# Editing an antibody Fv against a putative pterin-4-alpha-carbinolamine dehydratase

The target, a putative bacterial pterin-4-alpha-carbinolamine dehydratase: MATLTQEKCSACNKQSQPANAEEIAELKPQIPEWNLIEVEGEPRLQRTYAFKNFKEALAFTNQIGHLAEAEGHHPALLTEWGKVTVTWWTHTISALHRNDFIMAAKTDEIASSAN

The starting antibody Fv: VH: EVQLVESGGGLVQPGGSLRLSCAASGFTFSKYYMNWVRQAPGKGLEWVGEIRSKRKSYTTHYAESVKGRFTISRDDSKNSLYLQMNSLKTEDTAVYYCARLDMYITEDDGNYNGKMPWGQGTTVTVSS VL: DIVMTQTPLSLSVTPGQPASISCKSSQSPKESKYWQGLNWVLQKPGQSPQRLIYELSIRASGVPDRFSGSGSGTDFTLKISRVEAEDVGVYYCMQRGKYYTFGQGTKLEIK

The predicted pose of the binder on its target:
């Protein structure tokens, strides 16, 4: 059921269309643990993952960093002792794009591997 | 807890002026867009205007019905939002609400919430 | 400007029965670069409005699951599967684009 995790990010530029309300309504249920948040009027996808210690949190951070480089789409990552907060949005349009949902789903997939 | 408290409403004649205030607490006021919304007697909600954060240069936007007559301002040091109303008309008679019209979840004091905070309103009556 | 049109404007429902409120927009989300989410809010008698649904179908925290939102194109719907006495009030759809726009409101009463 992880259709998004099988997709690749597409190229995105200043003319790319943000995900509209219909698209978000279709995509958000596929990543139910992610919060659709607002930062100064701009939407973002955010989730915090818990870990046993800082070492495991940092390891997860590096895995998401490698994913971001492979897909050419990059998050904000906040790594603290025992937790990592991941935030996806598309910088060039200051909004959400399908890519952000793809990356959120792939982030979940990485997090769910054998704890 | 988030609170918004409006004041400054009253009775005024057509063509007159009135200034509304809104005191905010329980969140980092300077980080949020703020809005005025009004509700005429027996009518629905009508958006009046917004003012954005400092990072967005305090940009304002207004409903067409009030553009040129109303001015929104804010003082982040006092956690206060203002509405200056000039050239008032009888159709401006309404309860005026100060509101944070969040479209999504926001983080207040380290906590996420899905609530869209509104004040209790202040009444403006424009009558000859 | 995007115009939001609600039907019906008034609704009288027997407790325990379903209710449905329609909201139509003058532009589709696909045609608007600035469209951000569709919300449903409830103004209970003597109270300030409160959010029920955001982004078309996501329930706000603490909102019972008898409330659901859906829609496509320009047509949006709020459904209450079983109306309760506490559900009385005026329901509004709203959206943000360049402007914030409210529907006219739908008054729900218990008969």
């Amino acid at each position: 059921m992880a259709t998004l995790t099988q997709e690749k990010c597409s190229a995105c530029n200043k003319q790319s269309q943000p995900a509209n309300a219909e698209e978000i309504a279709e995509l958000k249920p596929q990543i139910p643990e992610w919060n659709l948040i607002e930062v100064e009027g701009e939407p973002r996808l955010q989730r915090t993952y818990a870990f046993k210690n800082f070492k495991e949190a940092l390891a997860f951070t590096n895995q998401i960093g490698h994913l971001a480089e492979a897909e050419g789409h990059h998050p904000a990552l906040l790594t603290e002792w025992g937790k990592v907060t991941v935030t996806w949005w598309t910088h060039t349009i200051s909004a959400l794009h399908r890519n952000d949902f793809i990356m959120a789903a792939k982030t979940d997939e990485i997090a769910s591997s054998a704890n | 807890e988030v609170q918004l408290v409006e004041s400054g409403g009253g009775l005024v004649q057509p063509g007159g002026s009135l200034r509304l205030s809104c005191a905010a607490s329980g969140f980092t006021f300077s980080k949020y867009y703020m809005n005025w919304v009004r509700q005429a007697p027996g009518k629905g909600l009508e958006w009046v205007g917004e003012i954005r954060s400092k990072r967005k240069s305090y940009t304002t936007h207004y409903a067409e019905s009030v553009k040129g007559r109303f001015t929104i301002s804010r003082d982040d040091s006092k956690n206060s939002l203002y509405l200056q109303m000039n050239s008032l008309k009888t159709e401006d008679t309404a309860v005026y609400y100060c509101a944070r019209l969040d479209m999504y979840i926001t983080e207040d004091d380290g906590n996420y919430n899905g609530k869209m905070p509104w004040g209790q309103g202040t009444t403006v009556t424009v009558s000859s | 400007d995007i115009v939001m049109t609600q039907t019906p404007l008034s609704l009288s429902v027997t407790p325990g029965q379903p209710a449905s409120i329609s909201c139509k927009s003058s532009q589709s989300p696909k045609e608007s670069k600035y469209w951000q989410g569709l919300n449903w809010v409830l103004q209970k008698p003597g109270q300030s409005p409160q959010r029920l649904i955001y982004e078309l179908s996501i329930r706000a925290s603490g909102v019972p699951d008898r409330f659901s939102g859906s829609g496509s194109g320009t047509d949006f719907t709020l459904k209450i599967s079983r109306v309760e006495a506490e559900d009385v009030g005026v329901y509004y759809c709203m959206q943000r684009g360049k402007y914030y726009t409210f529907g006219q409101g739908t008054k729900l009463e218990i008969k």

The site spans a target helix, which presents Ala21, Glu22, Ile24, Ala25 and Lys28, and two strands running from Asn35 to Gln46, joined by a loop at Glu40 and Gly41. The binder's heavy chain (HC) lies along the strands and loop, while its light chain (LC) also reaches the helix. Numbering is sequential along each chain.

Every structure and outcome here comes from computation rather than measurement. Each round edits the template, meaning the best design so far.

## Round 1: HC Arg55 to Gln and LC Gln36 to Ser

Problem: What is the predicted binding consequence of these edits?

Solution: Decline. In the template, HC Arg55 forms a salt bridge with target Glu40, and LC Gln36 hydrogen-bonds to the backbone of target Gly41. The variant cannot be placed reliably. Lost charge or shorter reach could be responsible.

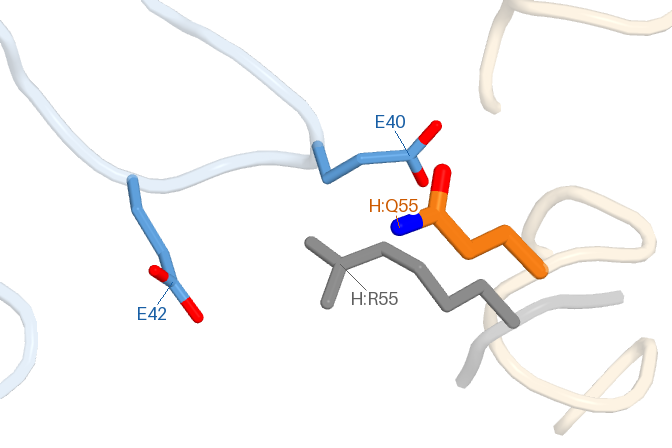
HC Arg55 to Gln beside target Glu40 and Glu42, with the old side chain gray, the new one orange and target residues blue. These views use one predicted model apiece and draw its polar contacts as dashes; some don't hold up in repeat predictions, and the text doesn't count them.

## Round 2: LC Ile58 to Gln

Problem: Does LC Ile58 to Gln weaken the predicted interaction?

Solution: Yes, greatly. The isoleucine, in CDR-L2, rests against target Lys28, whereas the variant has no dependable binding geometry. Lysine has a long hydrocarbon stem, which probably suits a nonpolar neighbor better than an amide.

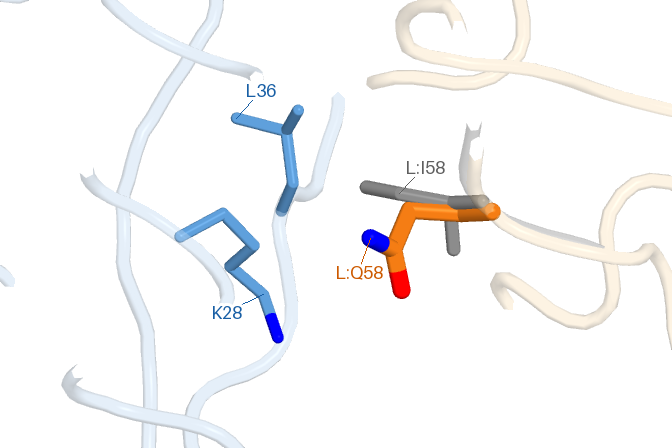
LC Ile58 to Gln, laid onto the template's pose, with target Lys28 and Leu36.

## Round 3: HC Tyr104 to Phe and LC Lys30 to Glu

Problem: These edits would impair modelled recognition of the target. True?

Solution: True, predicted recognition suffers. HC Tyr104 nestles against target Leu36, Ile37, Glu38 and Pro43, while LC Lys30 only grazes target Asn20 and Glu22. The variant's placement is uncertain. Removing the hydroxyl or putting an acid near Glu22 might hurt, but the two cannot be separated.

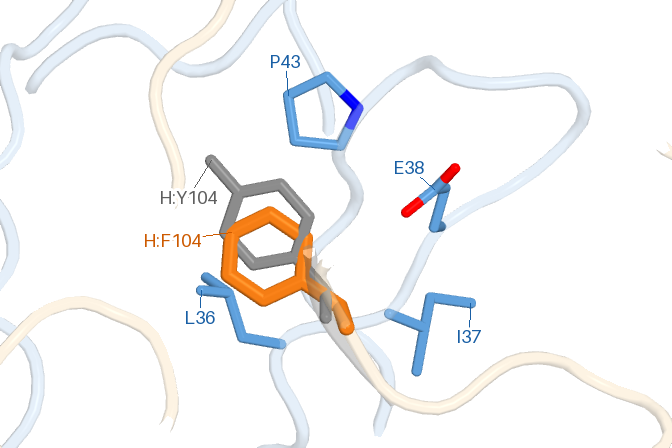
HC Tyr104 to Phe with target Leu36, Ile37, Glu38 and Pro43.

## Round 4: HC Arg55 to Asn

Problem: Which word describes this edit's expected effect on binding?

Solution: Decline. No trustworthy complex emerges. Arginine in this CDR-H2 position sits close to the like-charged target Arg44, but its salt bridge and packing with Glu40 seem to outweigh that cost. Neither asparagine nor the earlier glutamine supplies the charge.

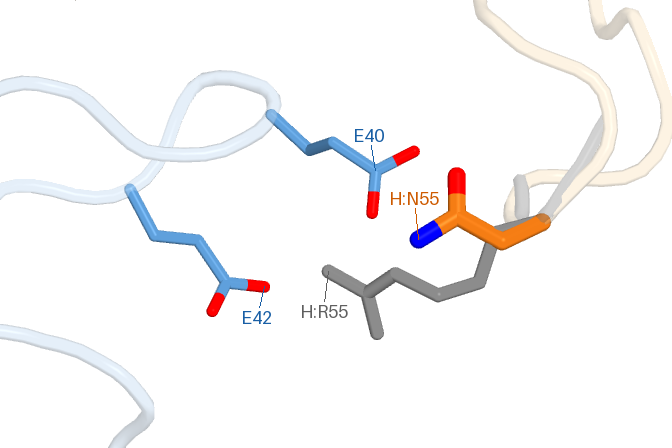
HC Arg55 to Asn, laid onto the template's pose, with target Glu40 and Glu42.

## Round 5: HC Ser53 to Thr and HC Ile105 to Gly

Problem: Does this pair weaken the modelled interaction?

Solution: No, it is predicted to tighten, and both edits enter the template. HC Thr53 keeps serine's hydrogen bond to target Glu40 and adds packing there, plausibly through its methyl group. HC Gly105 gives up packing against target Asn35 and Ile37 and a backbone bond to Leu36, but keeps the one to Glu38. LC Glu55 also loses contact with Leu36. Neither edit can be credited alone.

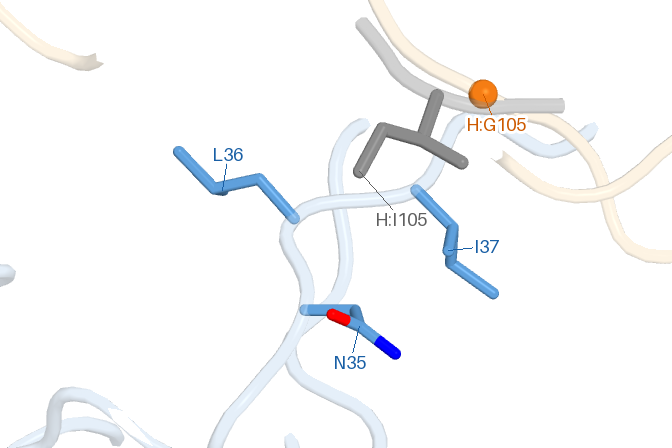
HC Ile105 to Gly with target Asn35, Leu36 and Ile37.

## Round 6: HC Glu107 to Gly

Problem: HC Glu107 to Gly would impair predicted recognition. True?

Solution: True. In the new template, this CDR-H3 glutamate hydrogen-bonds to target Gln46, whereas glycine merely brushes Ile37. Losing that bond, and perhaps loosening the loop, is the likely cost.

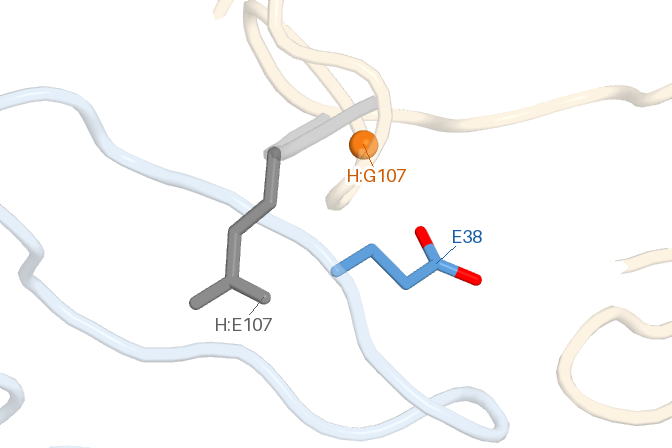
HC Glu107 to Gly near target Glu38, with the old binder laid onto the new pose.

## Round 7: LC Arg96 to Thr

Problem: Sum up this edit's predicted effect on binding.

Solution: A steep decline. From CDR-L3, the arginine makes a salt bridge with target Glu38 and a hydrogen bond to the Gly41 backbone. The variant finds no convincing position. Threonine is neutral and probably too short to bridge these residues.

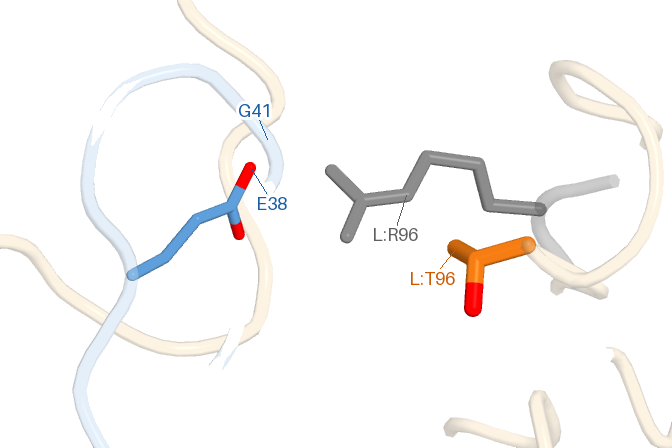
LC Arg96 to Thr, laid onto the template's pose, with target Glu38 and Gly41.

## Round 8: HC Met103 to Arg

Problem: Does HC Met103 to Arg weaken the computed interaction?

Solution: Yes, it does. The methionine hydrogen-bonds to target Glu38 through its backbone, which arginine could do in principle. The variant's geometry is unresolved, so the contacts leave this decline unexplained.

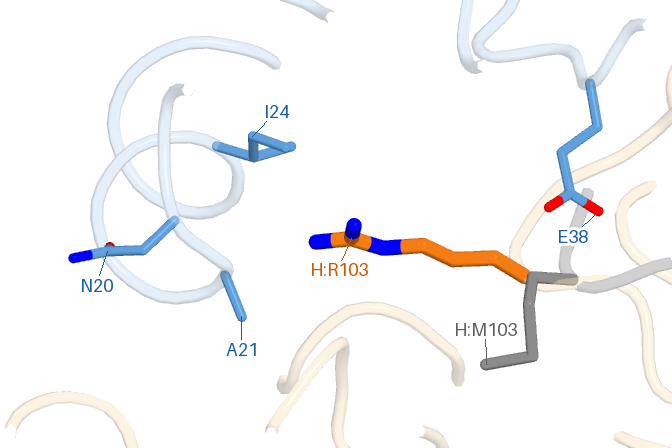
HC Met103 to Arg with target Asn20, Ala21, Ile24 and Glu38.

## Round 9: LC Ile58 to Gln and LC Arg96 to Tyr

Problem: Together these edits would impair modelled recognition. True?

Solution: True, and severely. LC Ile58 now lies against target Ile24, Ala25 and Lys28, and LC Arg96 pairs with Glu38. The variant has no reliable placement. Tyrosine cannot form the salt bridge, but the glutamine edit is very damaging alone in round 2, so tyrosine's share is unknown.

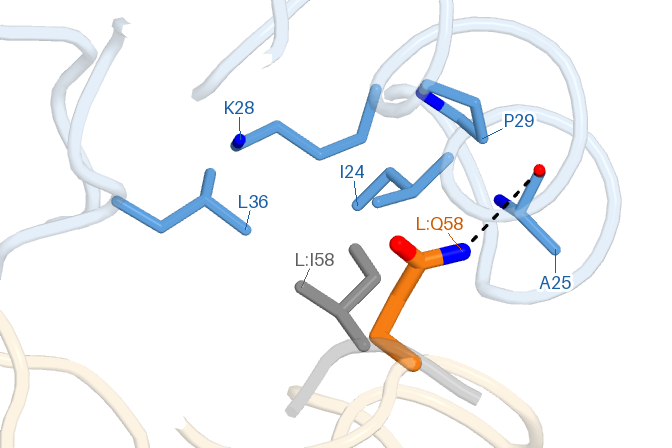
LC Ile58 to Gln with target Ile24, Ala25, Lys28, Pro29 and Leu36.

## Round 10: HC Thr53 to Pro

Problem: Describe the expected binding consequence.

Solution: Decline. Threonine's hydrogen bond and packing with target Glu40 disappear, and proline makes no lasting contact. HC Tyr33 also loses its bond to the Glu40 backbone, and LC Leu56 its contact with target Ala21. Proline lacks a hydroxyl and may also distort CDR-H2.

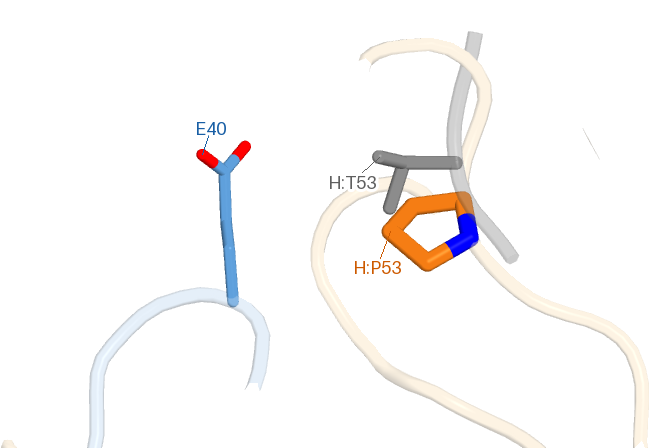
HC Thr53 to Pro with target Glu40.

## Round 11: LC Leu56 to Ile

Problem: Does LC Leu56 to Ile weaken the predicted interaction?

Solution: No, the modelled interaction tightens, and the edit joins the template. Both side chains rest on target Ala21 and Glu22, so the contacts do not explain the gain. Branching nearer the backbone may fit this helix surface better.

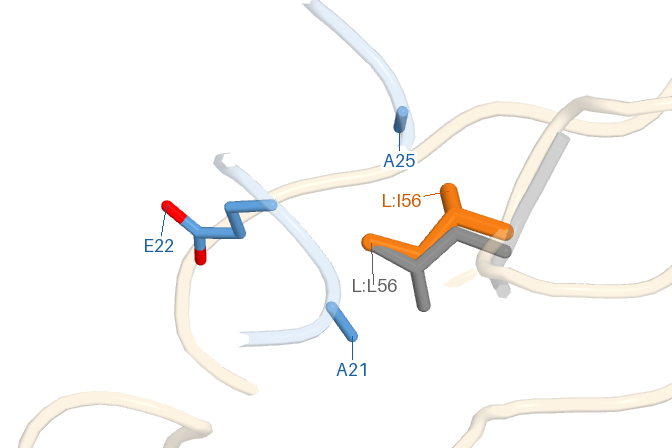
LC Leu56 to Ile with target Ala21, Glu22 and Ala25.

## Round 12: HC Asp102 to Ser

Problem: HC Asp102 to Ser would impair computed recognition. True?

Solution: Not true; predicted recognition improves, and the edit is kept. Aspartate holds a negative charge close to target Glu38, whereas serine hydrogen-bonds to it, probably turning repulsion into attraction.

Elsewhere, HC Lys31 gains a backbone bond with target Glu40, HC Glu107 a salt bridge with target Arg44, and LC Ile58 packing against target Ile24. The backbones of HC Met103 and Tyr104 release Glu38, and LC Pro29 leaves target Asn20.

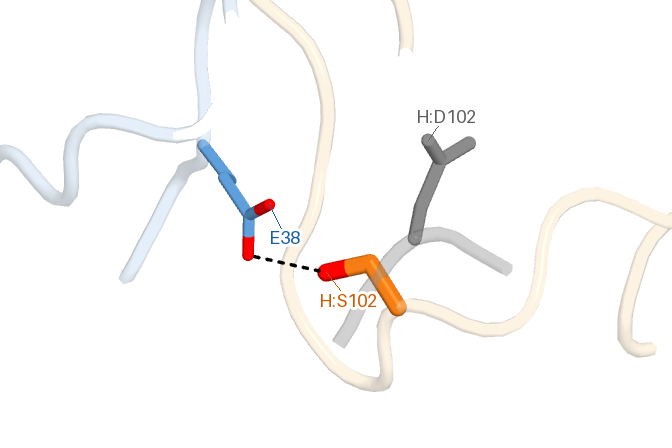
HC Asp102 to Ser with target Glu38.

## Round 13: HC Gly105 to Pro

Problem: Briefly, what happens to predicted binding?

Solution: A large decline. In this template, glycine pairs backbone to backbone with target Leu36 and Glu38. Proline keeps only the Glu38 bond, plausibly because it has no amide hydrogen to donate. The binder shifts, gaining LC contacts with target Asn20 and Glu22 but losing the HC Lys31 bond and HC Thr53 packing at Glu40, along with the HC Glu107 salt bridge.

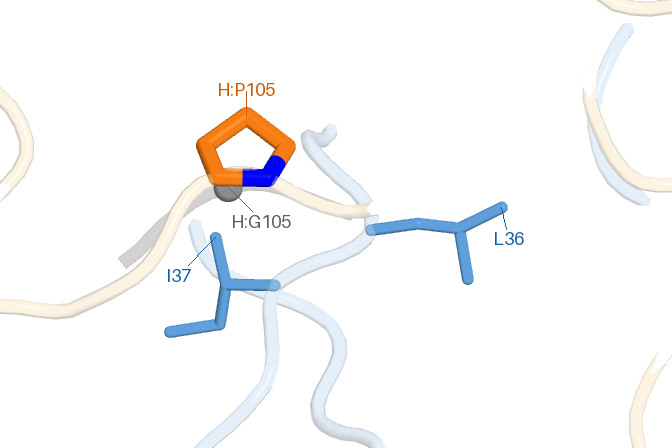
HC Gly105 to Pro with target Leu36 and Ile37.

## Round 14: LC Ile58 to Tyr

Problem: Does LC Ile58 to Tyr weaken the modelled interaction?

Solution: Yes. Tyrosine still touches target Lys28 and adds a hydrogen bond to it, while the LC Gly73 backbone gains one to target Glu22. However, packing against target Ile24 and Ala25 is lost. As with glutamine, a polar group seems a poor trade for a compact nonpolar fit.

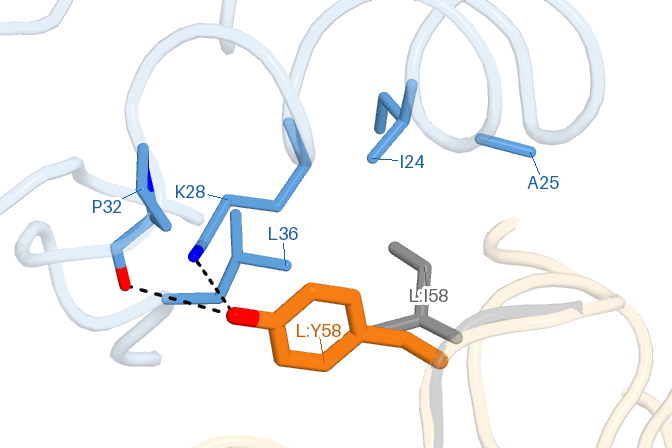
LC Ile58 to Tyr with target Ile24, Ala25, Lys28, Pro32 and Leu36.

## Round 15: HC Tyr33 to Glu and HC Lys56 to Arg

Problem: These edits would impair predicted recognition. True?

Solution: True, by a wide margin. HC Tyr33 covers target Glu40 and Gly41 and bonds to the Glu40 backbone, while glutamate only skims Gly41. HC Lys31 and Thr53 lose their bonds to Glu40 too. HC Arg56 retains lysine's salt bridge with target Glu42, though not its packing. Replacing a ring with an acid beside an acidic loop is the likelier cause, but neither edit is tested alone.

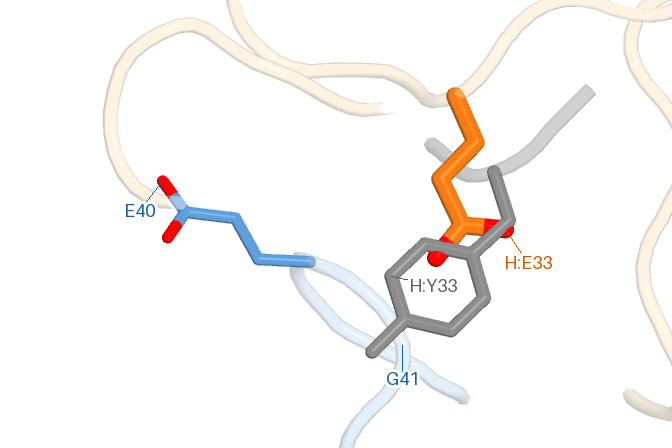
HC Tyr33 to Glu with target Glu40 and Gly41.

## What this target wants from a binder

The best design comes from round 12 and is predicted to bind far better than the start. It carries HC Ser53 to Thr, HC Asp102 to Ser, HC Ile105 to Gly and LC Leu56 to Ile.

Its sequence: VH: EVQLVESGGGLVQPGGSLRLSCAASGFTFSKYYMNWVRQAPGKGLEWVGEIRTKRKSYTTHYAESVKGRFTISRDDSKNSLYLQMNSLKTEDTAVYYCARLSMYGTEDDGNYNGKMPWGQGTTVTVSS VL: DIVMTQTPLSLSVTPGQPASISCKSSQSPKESKYWQGLNWVLQKPGQSPQRLIYEISIRASGVPDRFSGSGSGTDFTLKISRVEAEDVGVYYCMQRGKYYTFGQGTKLEIK

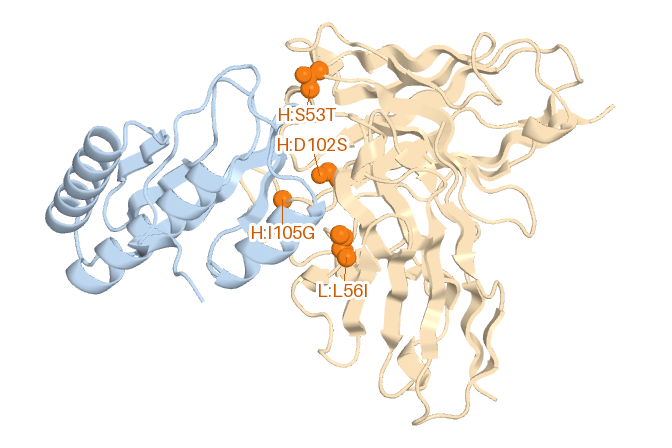
The final complex, with the target pale blue, the binder pale orange and side chains that differ from the start as orange spheres.

Around the target's acidic Glu38, Glu40 and Glu42, the predictions favor arginine at LC 96 and HC 55 and small hydroxyl side chains at HC 53 and HC 102, with HC Lys56 adding a salt bridge. They favor keeping the tyrosines at HC 33 and HC 104, though both are changed only in paired edits. Along the strands, glycine at HC 105 allows backbone pairing, and HC Glu107 reaches target Arg44. Against the helix, isoleucine is preferred at LC 56 and LC 58.

The predictions disfavor acids facing the target's glutamates, proline at HC 53 or HC 105, and polar or bulky replacements at LC 58. Positive charge appears to help only where it is well placed, since arginine at HC 103 fares worse despite the acidic surroundings.